# An antibody Fv against a DUF5615 PIN-like protein

R12 projects from a helix of the target, a DUF5615 family PIN-like protein from Bacteroidota, into the space where the antibody's two chains meet. In the starting design it forms a salt bridge with H:D98, hydrogen-bonds to H:Y47, L:S96 and the backbone of L:A94, and rests against H:Y50.

Target: MKILFDQNISFRLVNRVKDIFPLAHQVREVGIENFSDREIWLYAQKENYIIVTFDSDFYDFSVIWGQPPKIILIKSFNQTSDNIEGLLRKHLKTIHAFSEDEELACLEIIDRASKK

Starting design: VH: DVQLQESGPSLVKPSQTLSLTCSVTGDSITSRDRSWIRKFPGNRLEYMGYVDKFGDPYYNPSLKSRISITRDTSKNQYYLDLNSVTTEDTATYYCANDPEDYWGQGTLVTVSA VL: DIVLTQSPATLSVTPGNSVSLSCRASQSVYNELHWYQQKSHESPRLLIKAASYRNSGIPSRFSGSGSGTDFTLSINSVETEDFGMYFCQQSLIAISTFGGGTKLEIK

Co-folded model of the target and the binder:
């Protein structure tokens, strides 16, 4: 599966997870770091990416317009790269099932240790 | 407890290669990105580069032709080699898990004829 | 390169007073901005991760705020052990950069 990480997710996190997401890119790597959320949405649709983001605007887009693209929304108060990497690895089986689902447009990953 | 400790020469002559070792205890060196950072006289910090947990190096462009970062997973050590040093390379050298809690104590390297 | 500019270069404070240290990035680093303390003869100590997340064991008088290009480290009621150098660091791109530092000294 092709993963596109939003602009607020660091290159180092994207590189650290290349063992589980070998086709992943950060928006800066594809030259769209200055795009609006709507423009990133359309790019991901055209290029067959799943968007990983903290931004609920992408969830709103998935409600209005459905898939493609699929959206993975991470909800956590702890947005450190270590914590986000851990969440992605913990839910890897669910993410793979989601990527193959023909109907679901959005997956929410909620961090239970959300107190800051 | 995770600990990082730098070792190597404290004095290097100009044009030689500066070689340092970071020994890691309490953690596998493949669990994290492993970086080298130096502090010049005058408190300026420079990120030199890192080897990622898969063994791929990334270097500061200002050092790219002179720097090599490698590791030996069997010894749980990683290494800095800086070629063709000048007196401007005089600094305290740190190994670290960037952006992590763990830094070595630092080792001062003086480049002097 | 992402350049981080810290101000002021030196900040003199009487213990018990509060201070704020500034870090400005030449382009957005989103939340990938970290704060370090370095006392004399010690290694850097990570205080704040991801702009506002206090590292384990860091006293609650330290707090971070900001996003994008403008970031602040706040120290409420400065204590004598707080004097030293403070650095910001961005880790958004592969090669991090550090700010020039702010020296916090006794007034």

H: and L: mark the heavy and light chains, each numbered sequentially, and unprefixed residues belong to the target. Each round alters the incumbent, the best design so far. Structures and binding outcomes alike are predictions, with no experiment behind them.

## The light-chain face

Round 1 combines L:R54P, L:S91A and L:I93L. Seemingly, the variant's predicted affinity is higher than the starting design's, and it becomes the incumbent. L:54 has no steady target contact in either form, L:91 still grazes S10, and L:93 still grazes R12 and R28. L:Y53 loses its contact with K116. These small differences do not explain the gain.

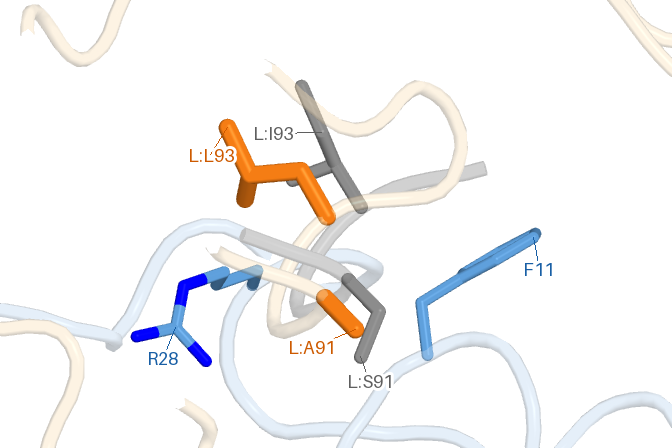
L:I93L and L:S91A near F11 and R28, with old side chains gray, new ones orange and target residues blue. Throughout, dashed lines are the polar contacts of just the one model drawn; a bond that most other predictions lack is treated as absent in the text.

Round 2 introduces L:E32N and L:Y53N. By the model's reckoning, this variant is a stronger binder, and both substitutions are kept. L:E32 lay against S10, whereas the asparagine hydrogen-bonds to the backbone of N8, as its amide is well suited to do. L:53 gives up a hydrogen bond to N78 and now only brushes that loop. The new backbone bond may outweigh this loss.

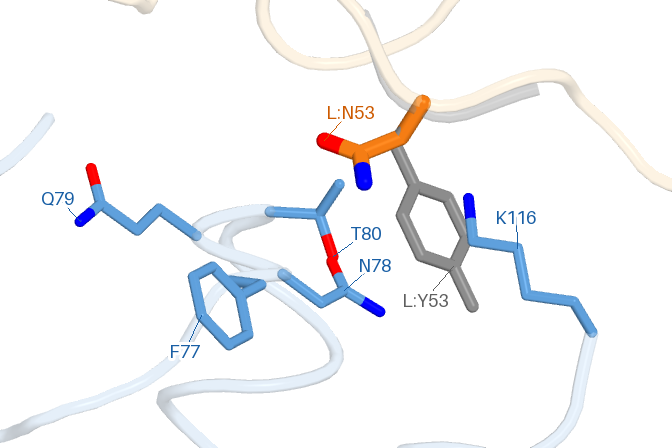
L:Y53N beside F77, N78, Q79 and T80.

## The arginine helix and the N8 loop

Round 3 tries H:D33M, H:D98N and L:L93D. In brief, the prediction is much worse, and the variant cannot be placed confidently on the target. It removes the carboxylates that paired with R16 and R12, and puts a charge where leucine had settled against F11. Any of these could contribute.

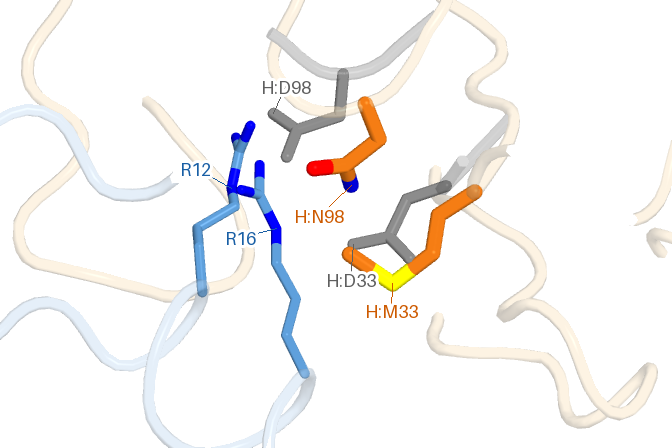
H:D98N and H:D33M near R12 and R16, laid onto the incumbent's pose.

In round 4, if the incumbent takes L:N32E and L:L93G, it is expected to bind far less strongly. The glutamate returns to S10 without the bond to the N8 backbone, and glycine barely reaches F11, which leucine covered. Lost packing and a more flexible loop may compound the missing hydrogen bond.

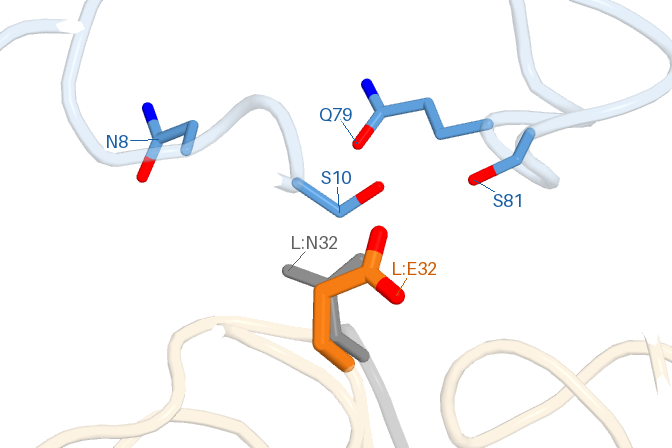
L:N32E beside N8, S10 and Q79.

In terms of predicted binding, round 5's L:Y30R and L:N53D are a long step backward. No reliable pose emerges. A flexible cation replaces the ring that lay on Q7 and N8, and an anion appears at the edge of the N78 loop, but their effects cannot be separated.

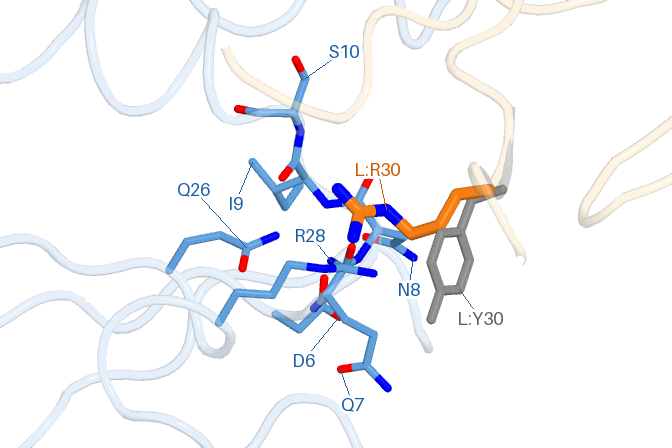
L:Y30R near Q7, N8 and R28, laid onto the incumbent's pose.

Predicted affinity after round 6's H:D33G and L:Y30F stands far above the incumbent's, and both are carried forward. Phenylalanine keeps the packing on Q7 and N8 without the hydroxyl, while glycine abandons the salt bridge to R16. Elsewhere, L:Q27 gains a hydrogen bond to R28 and L:L93 settles against it. The R16 bridge is thus dispensable here, perhaps because its removal lets the partners seat differently, though neither substitution is tested alone.

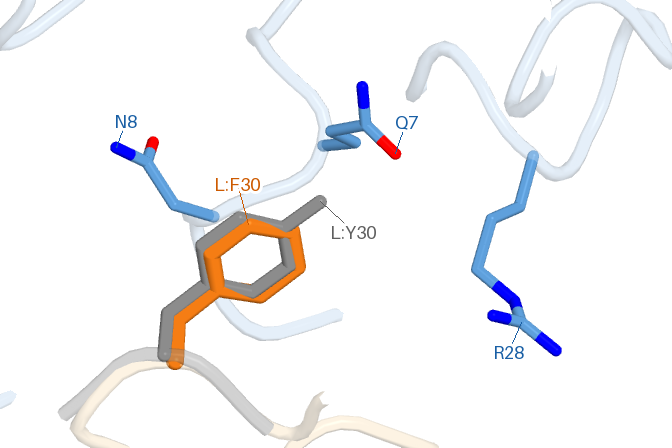
L:Y30F with Q7, N8 and R28.

Round 7 brings H:P99R, L:F30I and L:K49T. The variant's computed affinity appears far lower, and its placement is uncertain. The original residues packed on D82, on Q7 and N8, and on T80, respectively. Arginine might in principle pair with D82, but it also replaces a proline that restrains CDR-H3.

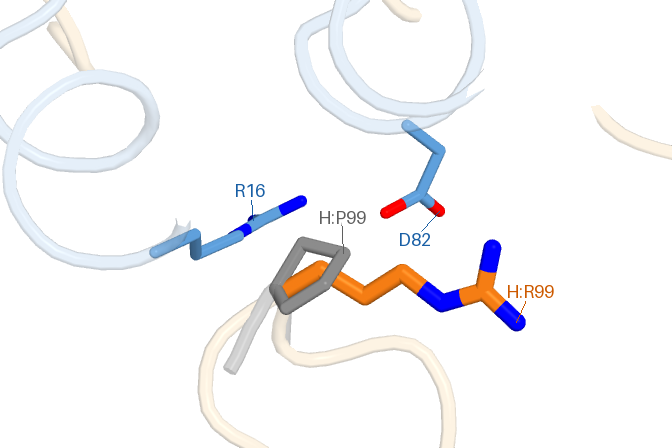
H:P99R near R16 and D82, laid onto the incumbent's pose.

Round 8 pairs H:D98G with L:P54L, and the model reckons it a much weaker binder. H:98 loses its salt bridge to R12 and the pose shifts, separating H:Y50 from N15, H:K53 from E85 and H:F54 from R16. Since L:54 makes no steady contact in either form, the missing carboxylate is the likelier cause.

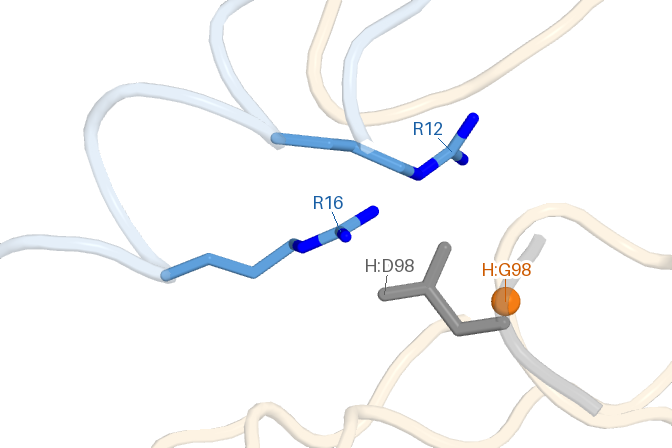
H:D98G beside R12 and R16.

## CDR-L1 and CDR-H2

Round 9 makes L:Q27D and L:F30N. In a word, the prediction is worse. The hydrogen bond from L:27 to R28 becomes a salt bridge, but the smaller L:N30 retains N8 and loses Q7. The heavy chain gains contacts with R16 and N15 while H:P99 leaves D82. The new charge pair apparently cannot offset the losses.

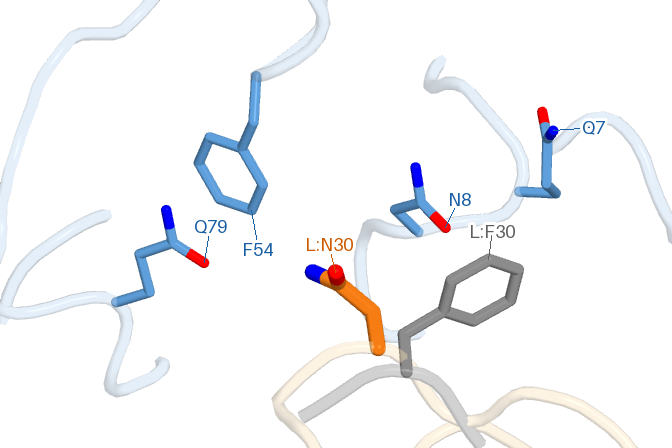
L:F30N beside Q7, N8 and Q79.

Given H:Y50L and L:F30T in round 10, the antibody is predicted to bind less strongly. H:Y50 both packed on R12 and hydrogen-bonded to N15, and leucine does neither. Threonine, like asparagine, reaches N8 but not Q7. L:L92 gains packing on R28, which seems too little to replace the aromatic surfaces.

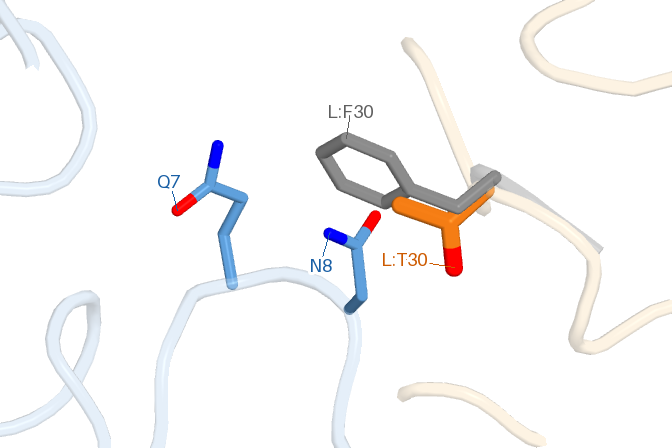
L:F30T beside Q7 and N8.

Round 11's H:F54Y and L:A50N are a step backward in modelled binding. Tyrosine preserves the packing on R16, K18 and D19 and adds hydrogen bonds to D19, R89 and the R16 backbone. L:50 stays against T80, while H:P99 loses D82. The contacts do not readily explain the decline, although polar groups must shed water to bond and may gain little overall.

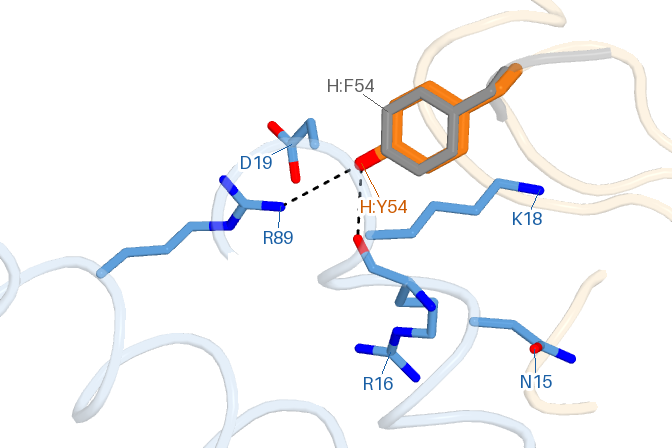
H:F54Y among R16, K18, D19 and R89.

With H:Y50R and L:F30P in round 12, predicted affinity falls far below the incumbent's. The model finds no dependable pose. Arginine would bring a like charge beside R12, and proline would constrain CDR-L1 while removing its ring from Q7 and N8. Either could be disruptive.

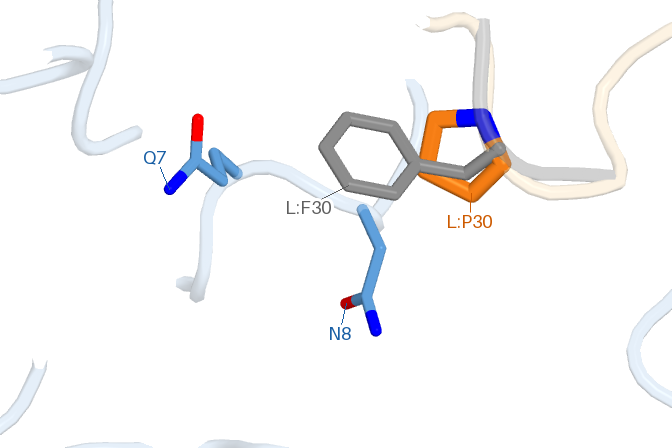
L:F30P near Q7 and N8, laid onto the incumbent's pose.

## CDR-L3 along S10, F11 and R12

Round 13 applies L:L93I and L:A94P, and the computed affinity is seemingly much lower. Proline keeps the backbone bond to R12 and adds packing on F11. Isoleucine, however, only skims F11 and loses R28. H:K53 gains contact with R16, but H:D101 approaches the like-charged D82. Branching close to the backbone may suit L:93 less well than leucine's shape.

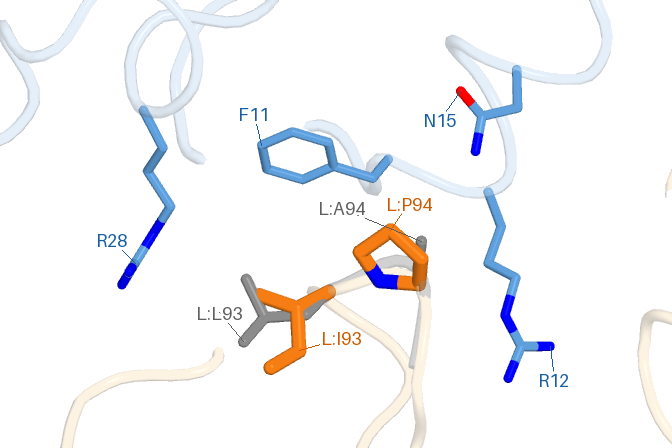
L:A94P and L:L93I beside F11, R12 and R28.

Round 14 tests L:A91E and L:L92Q. By the model's estimate, this is a far weaker binder. The backbone bonds to S10 and F11 survive, and glutamine adds one to the Q7 backbone. The glutamate lies against R12 without forming a salt bridge, and H:F54 leaves R16. An unpaired charge in a confined position is a plausible cost.

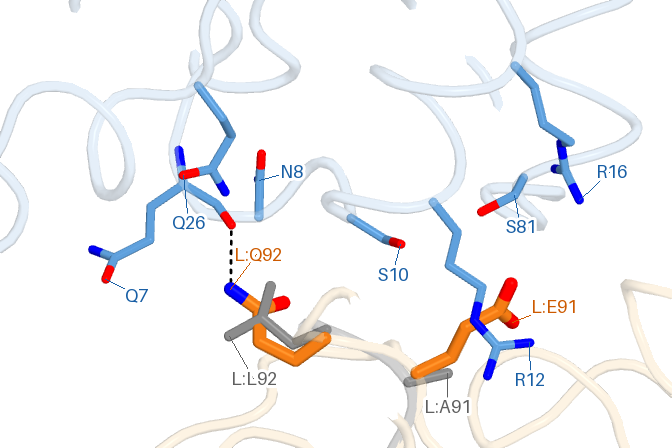
L:L92Q and L:A91E near Q7, S10 and R12.

Round 15 combines H:D98E and L:L92Y. The prediction, in a word, is neutral, so the incumbent stays. Glutamate preserves the R12 salt bridge. Tyrosine keeps the backbone bond to F11, packs on S10, F11 and R28, and hydrogen-bonds to Q26 and the Q7 backbone. Meanwhile L:N32 and L:A91 lose their bonds to N8 and S10, L:L93 leaves R28, and H:D101 nears D82. Gains and losses appear to cancel.

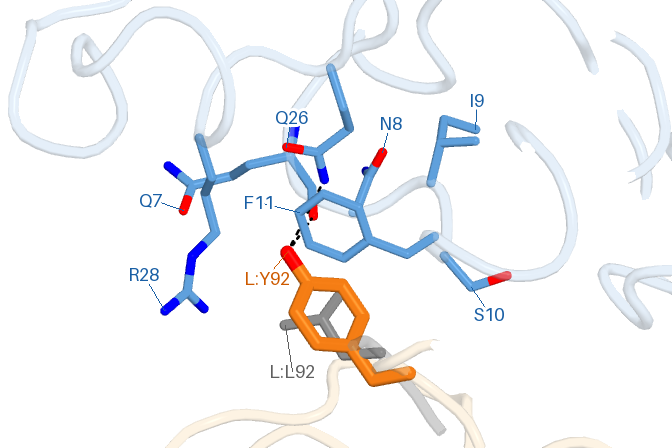
L:L92Y among Q7, S10, F11, Q26 and R28.

## The flanks of R12

If round 16's L:F30I and L:A91V are made, binding is expected to be far weaker. Isoleucine still touches Q7 and N8, and valine retains the backbone bond to S10, so the contacts leave the result unexplained. A branched chain may replace a flat ring poorly, or valine may crowd the space that alanine fits.

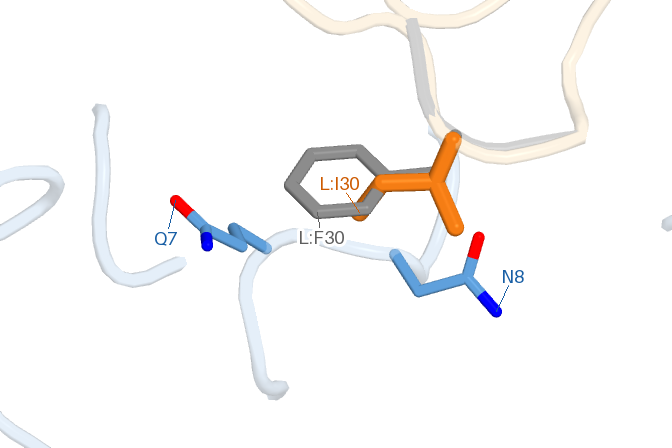
L:F30I against Q7 and N8.

For predicted binding, round 17's H:F54Y, H:Y58N and H:D98N amount to a large step backward, with no trustworthy pose. Besides adding a hydroxyl at H:54, the variant removes the tyrosine that packed on N15 and hydrogen-bonded to K18. It also neutralizes H:98, a change shared with round 3.

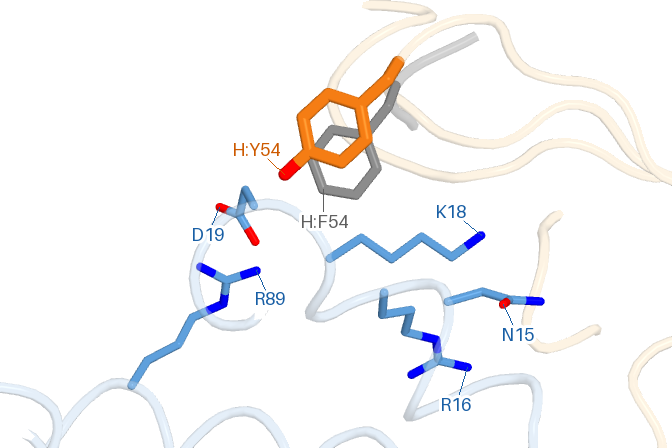
H:F54Y near R16, K18, D19 and R89, laid onto the incumbent's pose.

## The whole interface

The best design comes from round 6 and carries H:D33G, L:Y30F, L:E32N, L:Y53N, L:R54P, L:S91A and L:I93L. It is predicted to bind far better than the starting design, with a confidently modelled interface.

Final design: VH: DVQLQESGPSLVKPSQTLSLTCSVTGDSITSRGRSWIRKFPGNRLEYMGYVDKFGDPYYNPSLKSRISITRDTSKNQYYLDLNSVTTEDTATYYCANDPEDYWGQGTLVTVSA VL: DIVLTQSPATLSVTPGNSVSLSCRASQSVFNNLHWYQQKSHESPRLLIKAASNPNSGIPSRFSGSGSGTDFTLSINSVETEDFGMYFCQQALLAISTFGGGTKLEIK

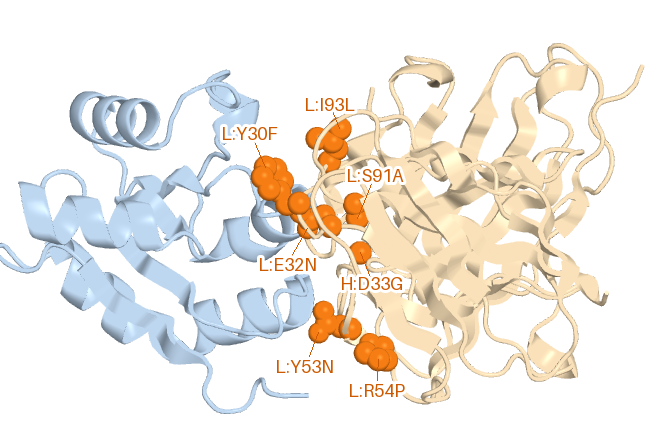
The final complex, with the target pale blue, the antibody pale orange and side chains that differ from the start as orange spheres.

The predictions favor an acidic, aromatic enclosure for R12. H:D98 and H:E100 supply salt bridges, H:Y47 and H:Y50 supply packing, and H:Y47, L:S96 and the L:A94 backbone supply hydrogen bonds. Every variant lacking an acid at H:98 fares far worse, whereas R16 needs no acid at H:33. Farther along the helix, the favored design sets H:Y58 against N15 and K18, and H:F54 against R16, K18 and D19.

On the light chain, the predictions favor an aromatic ring at L:30 over Q7 and N8, asparagine at L:32 for the N8 backbone, a small residue at L:91, and leucine at L:93 against F11 and R28. The CDR-L3 backbone bonds along S10 to R12.

They disfavor non-aromatic residues at L:30 or H:50, bulk or charge at L:91, and extra polar contacts bought at the expense of existing fit. Because the substitutions always come in groups, these preferences remain inferences, firmest where a pattern recurs, as at H:98 and L:30.